# Reading an antibody interface with mouse cystatin-A

The starting design is an antibody Fv modeled against a helix and neighboring strands and loops of mouse cystatin-A, a cysteine protease inhibitor.

Target sequence: MIPGGLTEARPATAEVQEIADRVKAQLEEETNEKYEIFKAVEYKTQVVAGVNYFIKMDVGGGCFTHIKVFKDLSGKNNLELTGYQTNKTEDDELTYF

Starting design: VH: QVQLQESGPGLVKPSETLSLTCTVSGFSVSSYRLHWVRQAPGKGLEWLGVILPSGNIYYNTPFTSRLTISVDTSKNQFSLKLSSVTAADTAVYYCARGGVYGMHHWGQGTLVTVSS VL: EIVLTQSPDFQSVTPKEKVTITCRASQSVYENLHWYQQKPDQSPKLLIKHTSESLSGIPSRFSGSGSGTDFTLTINSLEAEDAATYYCQQSEEYPLTFGQGTKLEIK

Structure prediction before any mutation:
């Protein structure tokens, strides 16, 4: 278990959608995809030297992608896409990755 | 095609600054994670640091006071400066482009020897 | 900092045999573990990313497995061209770290 446990899953908020949108281009480059649908549905957080966001993204066609985004809380609110898992289903739970 | 090429002096005197440039082609230096990794003769790989598309830079702990990584987007290059070098800094230096999982493209490496 | 310890440090192997190389992390890296091959006088080459995902062009005899702290790179039916040093590398947290390397030689 990493310092600070994962929270329970919570419905995505407008703030979480904004976090996802800010890393969308990075994810599209990694996956070689162009996401016409990119809707955050739920998320978990983990407190580290900042916050790790684990976000379940609806990418359309019944397909889901989980993303991990590190948010630096040093006052610049820098974001980094640090992981992703493609080809998930709606029922696949967010986990550490 | 994606290519990275290290360049710089092969010999640096102790206490001076080691300065290397990585020239890239086939991609924009501002769009990918760009790493510096070194390998002392006969030894393993040592990660030095990374610059992210966001502009964030992370350095390996022993190097935070001596290492500077920078990008020049107009020349499509990124650079490494390591100050106050000693013989322990003798190594092959690699630049590499990475994704979220690992470093996918590497330069050929350049040997830098620190010697009087 | 996460320390990666590979085993063995060195192994002399016969062609066609199965080879396993292990990588143990000092704390969980989940699946954020990658394997590289470095042949003499060459740059490292990424073989396996994210524990078990083979890169394009990597021979099918290479596979990766594991999770958490314990990871394995397997080479089924070793070929002479596989003589190289193999490194694991974690991307769970900064600083990124490599294992110390495992050198394979062919008899």
């Amino acid at each position: 278990m990493i310092p600070g446990g994962l929270t329970e899953a919570r419905p995505a908020t407008a703030e979480v959608q904004e976090i996802a949108d800010r890393v969308k281009a990075q994810l599209e480059e990694e996956t070689n995809e162009k996401y016409e649908i990119f809707k955050a549905v739920e998320y978990k957080t983990q407190v580290v030297a900042g916050v790790n966001y684990f976000i379940k993204m609806d990418v359309g066609g019944g397909c889901f992608t989980h993303i991990k985004v590190f948010k630096d809380l040093s006052g610049k609110n820098n974001l980094e896409l640090t992981g992703y898992q493609t080809n998930k289903t709606e029922d696949d739970e967010l986990t550490y990755f | 095609q994606v290519q990275l090429q290290e360049s710089g002096p092969g010999l640096v005197k102790p206490s001076e600054t080691l300065s290397l440039t990585c020239t890239v082609s086939g991609f924009s230096v501002s769009s990918y994670r760009l790493h510096w990794v070194r390998q002392a003769p006969g030894k393993g790989l040592e990660w030095l640091g990374v610059i992210l598309p966001s502009g964030n830079i992370y350095y390996n702990t022993p190097f935070t006071s001596r290492l500077t990584i920078s990008v020049d987007t107009s020349k499509n290059q990124f650079s490494l400066k390591l100050s106050s070098v000693t013989a322990a800094d003798t190594a092959v230096y690699y630049c590499a482009r990475g994704g979220v999982y690992g470093m996918h493209h590497w330069g050929q490496g350049t040997l830098v020897t620190v010697s009087s | 900092e996460i320390v990666l310890t590979q085993s063995p440090d060195f192994q002399s192997v016969t062609p066609k045999e199965k080879v396993t190389i292990t990588c143990r992390a000092s704390q969980s890296v989940y699946e954020n573990l990658h394997w590289y091959q470095q042949k003499p006088d060459q740059s490292p080459k990424l073989l396996i990313k994210h524990t078990s995902e083979s890169l394009s062009g990597i021979p099918s005899r290479f596979s990766g497995s594991g999770s958490g702290t314990d990871f394995t790179l397997t080479i089924n039916s070793l070929e002479a061209e596989d003589a190289a040093t193999y490194y694991c590398q974690q991307s769970e947290e900064y600083p990124l770290t490599f294992g110390q390397g495992t050198k394979l030689e062919i008899k």

Numbering runs sequentially along each chain, without an antibody scheme. Heavy-chain V100 and Y101 lie against the target strand spanning L81 to Y84, while heavy-chain Y32 meets E29 on the target's helix. Heavy-chain R33 and L52 and light-chain Y94 gather around target E80. Heavy-chain N56 reaches target N78, and light-chain Y30 rests on target Y96.

All structures and binding effects here are computed, and none has been tested by experiment.

## Heavy-chain Y to S at position 101

Heavy-chain Y101 rests against target G83 and Y84 and hydrogen-bonds to the Y84 backbone. Can little serine take its place?

Predicted binding is weaker, so tyrosine stays. The candidate cannot be placed reliably on the target, but the missing ring surface is a plausible cause.

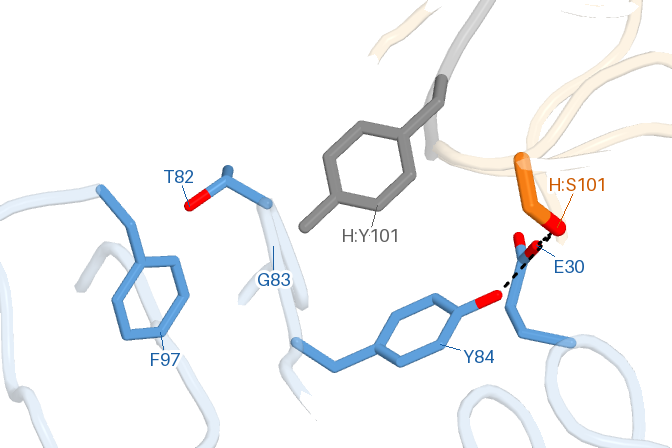
Heavy-chain Y to S at position 101, with the old side chain gray, the new one orange, and target E30, T82, G83, Y84 and F97 blue. Dashes in these pictures mark polar contacts in a single prediction; only those that persist from model to model count as bonds in the text.

## Heavy-chain S to K at position 31, light-chain Y to R at position 94

Heavy-chain S31 has no lasting target contact, while light-chain Y94 hydrogen-bonds to target E80. What happens when both become positively charged?

The candidate ranks better and becomes the current lead. Light-chain R94 forms a salt bridge with target E80, while heavy-chain K31 finds no steady partner. The charge pair is a likely contributor, though this comparison cannot separate the swaps.

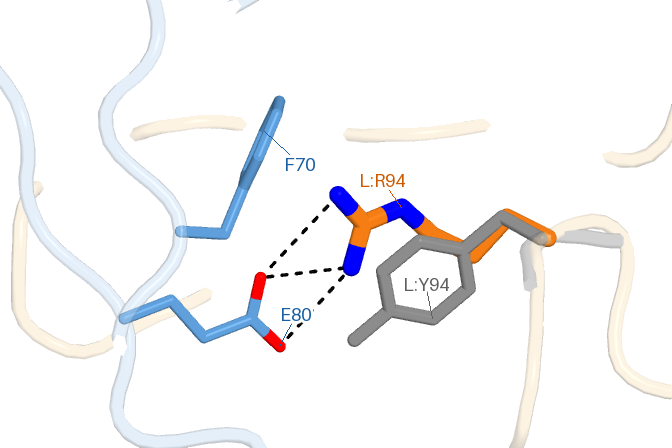
Light-chain Y to R at position 94, beside target F70 and E80.

## Heavy-chain R to Y at position 33 and L to G at position 52

Heavy-chain R33 hydrogen-bonds to the backbone of target L81, and heavy-chain L52 leans on target E80. How do tyrosine and glycine compare?

Predicted affinity is lower, and neither swap is kept. The tyrosine lies against target E80 without the backbone bond, and glycine makes no stable contact. Either loss could be responsible.

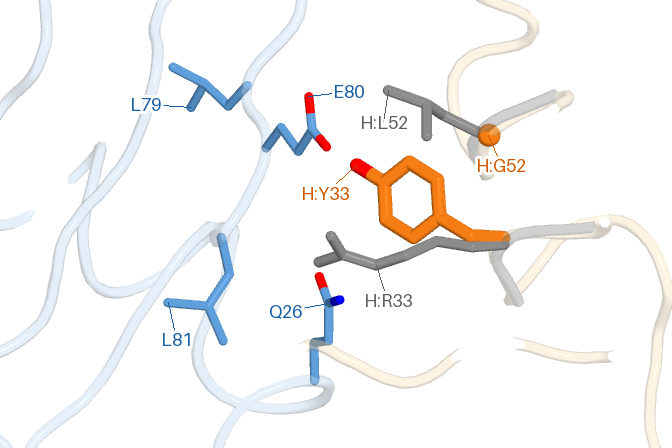
Heavy-chain R to Y at position 33 and L to G at position 52, near target Q26, L79, E80 and L81.

## Heavy-chain Y to H at position 101

Would a smaller ring suit the spot where heavy-chain Y101 covers target G83 and Y84 and bonds to the latter's backbone?

The swap is expected to hurt and is dropped. Histidine still touches target Y84 but loses G83 and the hydrogen bond. New contacts from light-chain Q27 and E92 to target M1 apparently do not compensate.

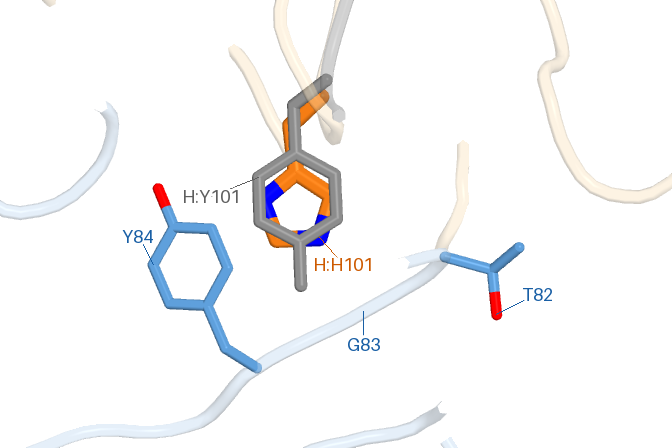
Heavy-chain Y to H at position 101, beside target T82, G83 and Y84.

## Light-chain E to L at position 92

Light-chain E92 forms a salt bridge with target K68. What follows from making it a nonpolar leucine?

Predicted binding is stronger, and leucine joins the current lead. It only grazes target K68 and F97, so contacts alone do not explain the gain. Perhaps an uncharged side chain sheds water more cheaply beside that aromatic ring.

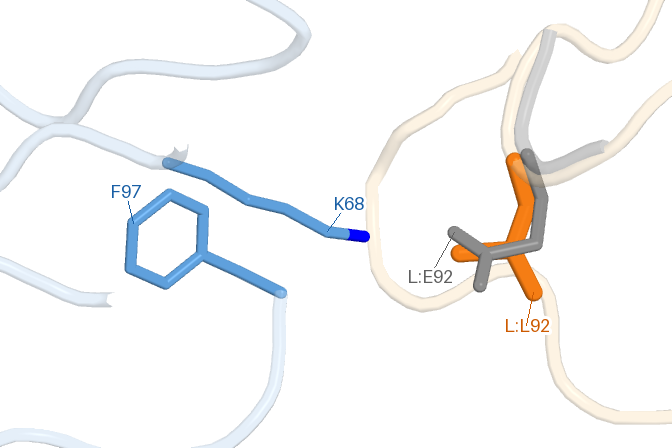
Light-chain E to L at position 92, with target K68 and F97.

## Heavy-chain K to S at position 31, light-chain R to F at position 94

Heavy-chain K31 has no regular partner, whereas light-chain R94 pairs with target E80. What if the first returns to serine and the second becomes phenylalanine?

This candidate ranks worse, leaving the current lead in place. Neither new residue holds a target contact. Heavy-chain S54 gains a hydrogen bond to target E80, but heavy-chain R33 and Y58 lose theirs to target Q26 and D72. The missing salt bridge is a suspect, although both swaps may matter.

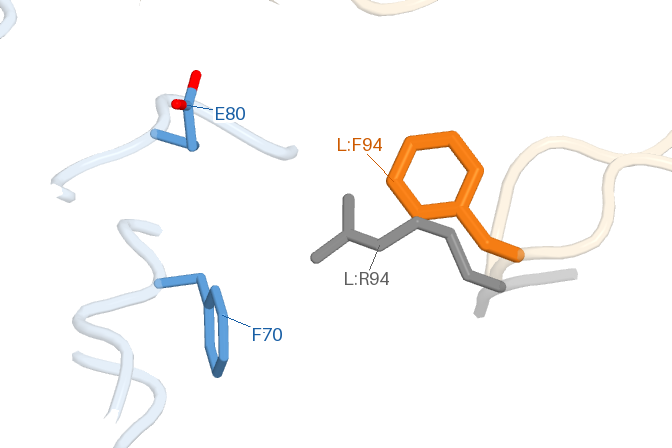
Light-chain R to F at position 94, near target F70 and E80.

## Heavy-chain R to E at position 97

Heavy-chain R97 makes a salt bridge with target E29. What does reversing its charge do?

Predicted affinity is higher, and the swap is carried forward. The glutamate has no persistent contact with the target, so the contacts leave this result unexplained. A modeled salt bridge need not be a net benefit.

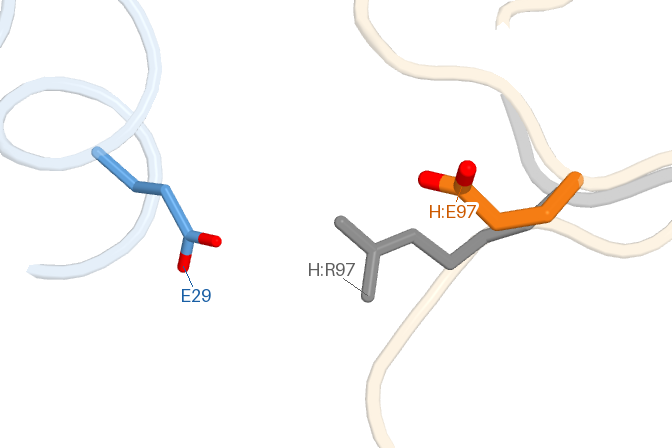
Heavy-chain R to E at position 97, with target E29.

## Heavy-chain G to K at position 99

Heavy-chain G99 just brushes target E30. How does lysine fare beside this acidic stretch of helix?

The candidate ranks about the same, so glycine remains. Lysine forms a salt bridge with target E29 and lies along E30, but the cost of dehydrating and ordering its long side chain may cancel the benefit.

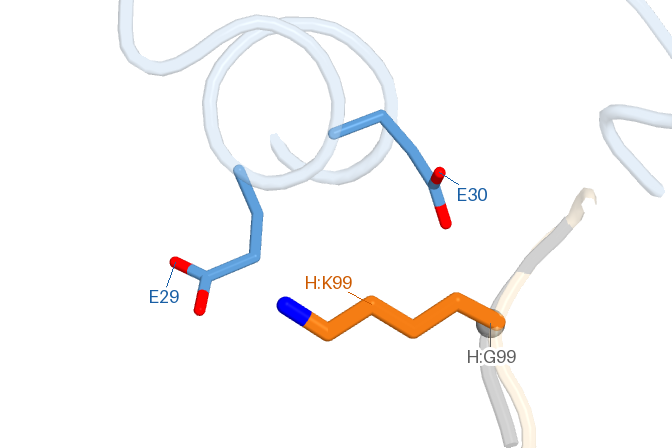
Heavy-chain G to K at position 99, beside target E29 and E30.

## Heavy-chain S to N at position 54

Heavy-chain S54 lightly touches target N77 and N78. Does asparagine's longer reach make a difference?

Predicted binding is essentially unchanged, and serine is retained. Asparagine nestles against target N77 and hydrogen-bonds to the backbones of N77 and L79, while light-chain Q27, L92 and E93 pick up target M1. However, heavy-chain N56 lets go of target N78, so gains and losses may balance.

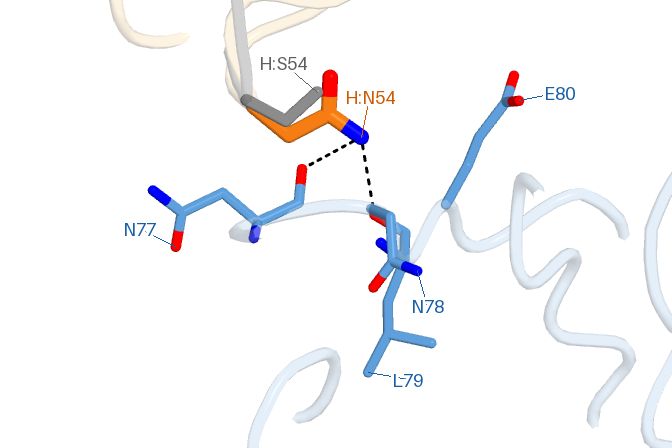
Heavy-chain S to N at position 54, with target N77, N78, L79 and E80.

## Heavy-chain Y to H at position 101, revisited

The current lead now carries light-chain L92 and heavy-chain E97, and heavy-chain Y101 meets target G83 and Y84 as before. How does histidine do in this setting?

It again ranks worse and is set aside. Only its packing against target Y84 survives, suggesting that tyrosine's size and backbone bond suit this strand in both backgrounds.

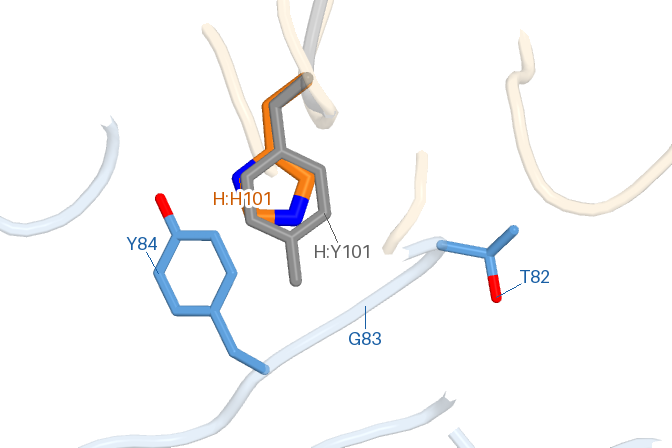
Heavy-chain Y to H at position 101, near target T82, G83 and Y84.

## Heavy-chain V to F at position 100

Heavy-chain V100 sits among target E30, L81, T82 and Y84, and its backbone hydrogen-bonds to E30. What does a larger hydrophobic side chain bring?

Predicted affinity is far lower, so valine stays. No trustworthy bound arrangement emerges. The ring is probably too bulky for the space between helix and strand.

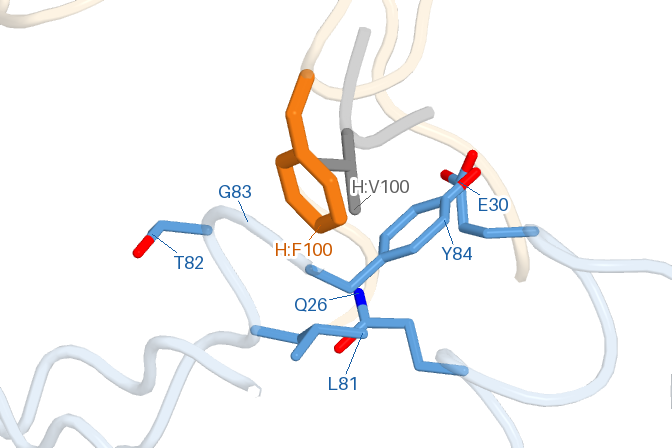
Heavy-chain V to F at position 100, among target Q26, E30, L81, T82, G83 and Y84.

## Heavy-chain R to H at position 33

In the current lead, heavy-chain R33 hydrogen-bonds to target Q26 and the L81 backbone. Can histidine serve here?

Predicted binding is weaker, and arginine is kept. Histidine merely skims target E80, and heavy-chain Y58 loses its bond to target D72, though light-chain E93 gains contact with target M1. Histidine probably lacks the reach to engage arginine's partners.

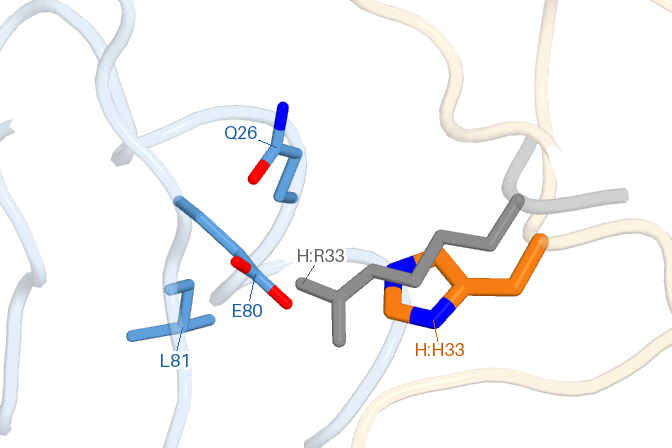
Heavy-chain R to H at position 33, with target Q26, E80 and L81.

## Light-chain L to E at position 92 and R to Y at position 94

Light-chain L92 grazes target K68 and F97, and light-chain R94 pairs with target E80. What happens if both return to their starting identities?

The candidate ranks far worse and is discarded. Its placement is too uncertain for contacts to be read. The result agrees with the earlier gains involving these positions, without showing each one's share.

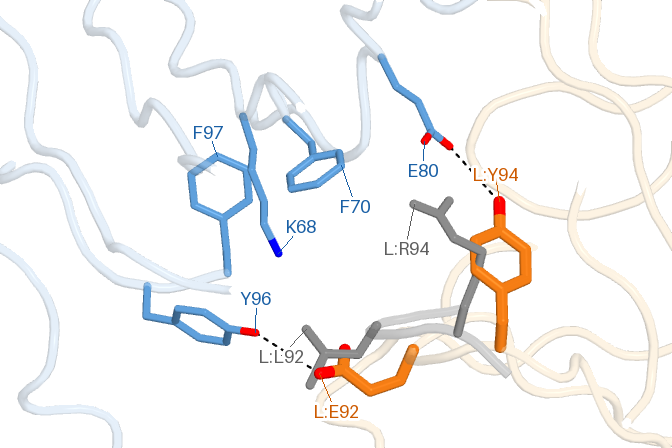
Light-chain L to E at position 92 and R to Y at position 94, near target K68, F70, E80, Y96 and F97.

## Heavy-chain R to Y at position 33

Heavy-chain R33 links target Q26 and the L81 backbone. How does tyrosine fare there when heavy-chain L52 is left intact?

This swap is expected to hurt greatly, and the current lead stands. The modeled position of the antibody is unreliable. Together with the histidine result, this suggests that a rigid ring cannot replace arginine's long, flexible hydrogen-bond donor.

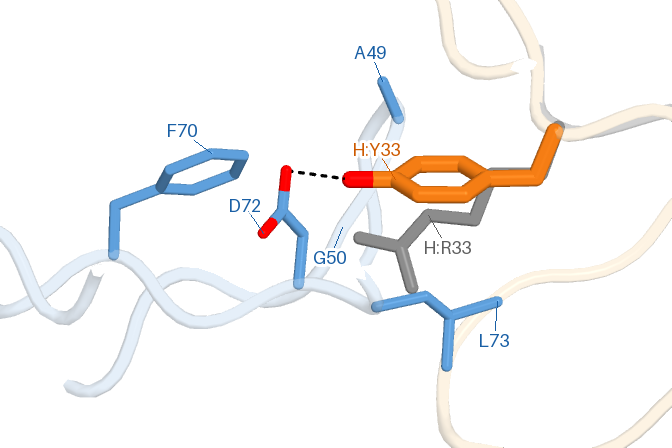
Heavy-chain R to Y at position 33, with the previous binder superimposed on the new pose, near target A49, G50, F70, D72 and L73.

## Light-chain R to F at position 94

Light-chain R94 holds its salt bridge with target E80. What does phenylalanine do here with heavy-chain K31 unchanged?

Predicted binding is far weaker, so arginine remains. Phenylalanine finds no steady partner, and heavy-chain N56 and Y58 lose contacts with target N78 and D72. Heavy-chain K31 and S54 gain contacts with target E29 and E80, apparently without compensating. This candidate isolates position 94 and points to the charge pair as important.

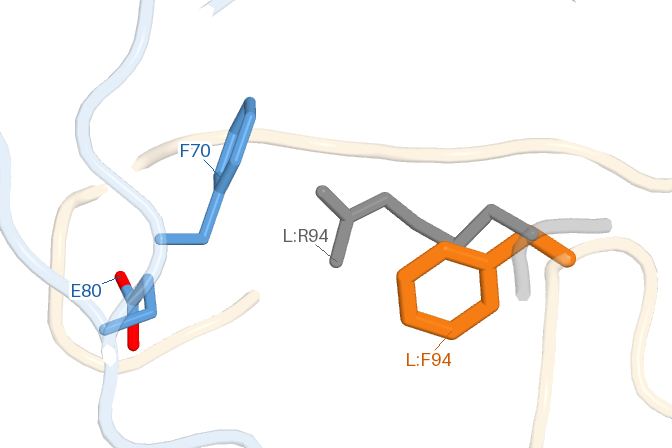
Light-chain R to F at position 94, beside target F70 and E80.

## The resulting design

The best design overall carries heavy-chain S to K at position 31 and R to E at position 97, plus light-chain E to L at position 92 and Y to R at position 94. It ranks far better than the start, and its interface is predicted with moderate confidence.

Final design: VH: QVQLQESGPGLVKPSETLSLTCTVSGFSVSKYRLHWVRQAPGKGLEWLGVILPSGNIYYNTPFTSRLTISVDTSKNQFSLKLSSVTAADTAVYYCAEGGVYGMHHWGQGTLVTVSS VL: EIVLTQSPDFQSVTPKEKVTITCRASQSVYENLHWYQQKPDQSPKLLIKHTSESLSGIPSRFSGSGSGTDFTLTINSLEAEDAATYYCQQSLERPLTFGQGTKLEIK

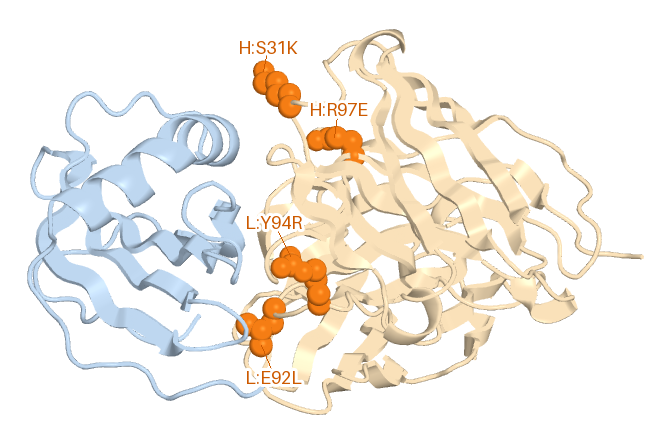
The whole final complex, with the target pale blue, the binder pale orange, and side chains that differ from the start as orange spheres.

## What cystatin-A wants from a binder

The predictions favor arginine at light-chain 94, facing target E80, and at heavy-chain 33, reaching target Q26 and the L81 backbone. Along the target strand, they favor compact valine at heavy-chain 100 and tyrosine at heavy-chain 101. Heavy-chain Y32, L52, N56 and Y58 and light-chain Y30 complete the modeled interface, though none is varied alone.

They also prefer leucine to glutamate at light-chain 92 and glutamate to arginine at heavy-chain 97, for uncertain reasons. Heavy-chain K31 has no demonstrated benefit of its own.

The models argue against rings in place of either key arginine, extra bulk at heavy-chain 100 and smaller residues at heavy-chain 101. They reward salt bridges selectively: the pairing of light-chain R94 with target E80 appears worth protecting, while those tried with target E29 and K68 bring no predicted advantage.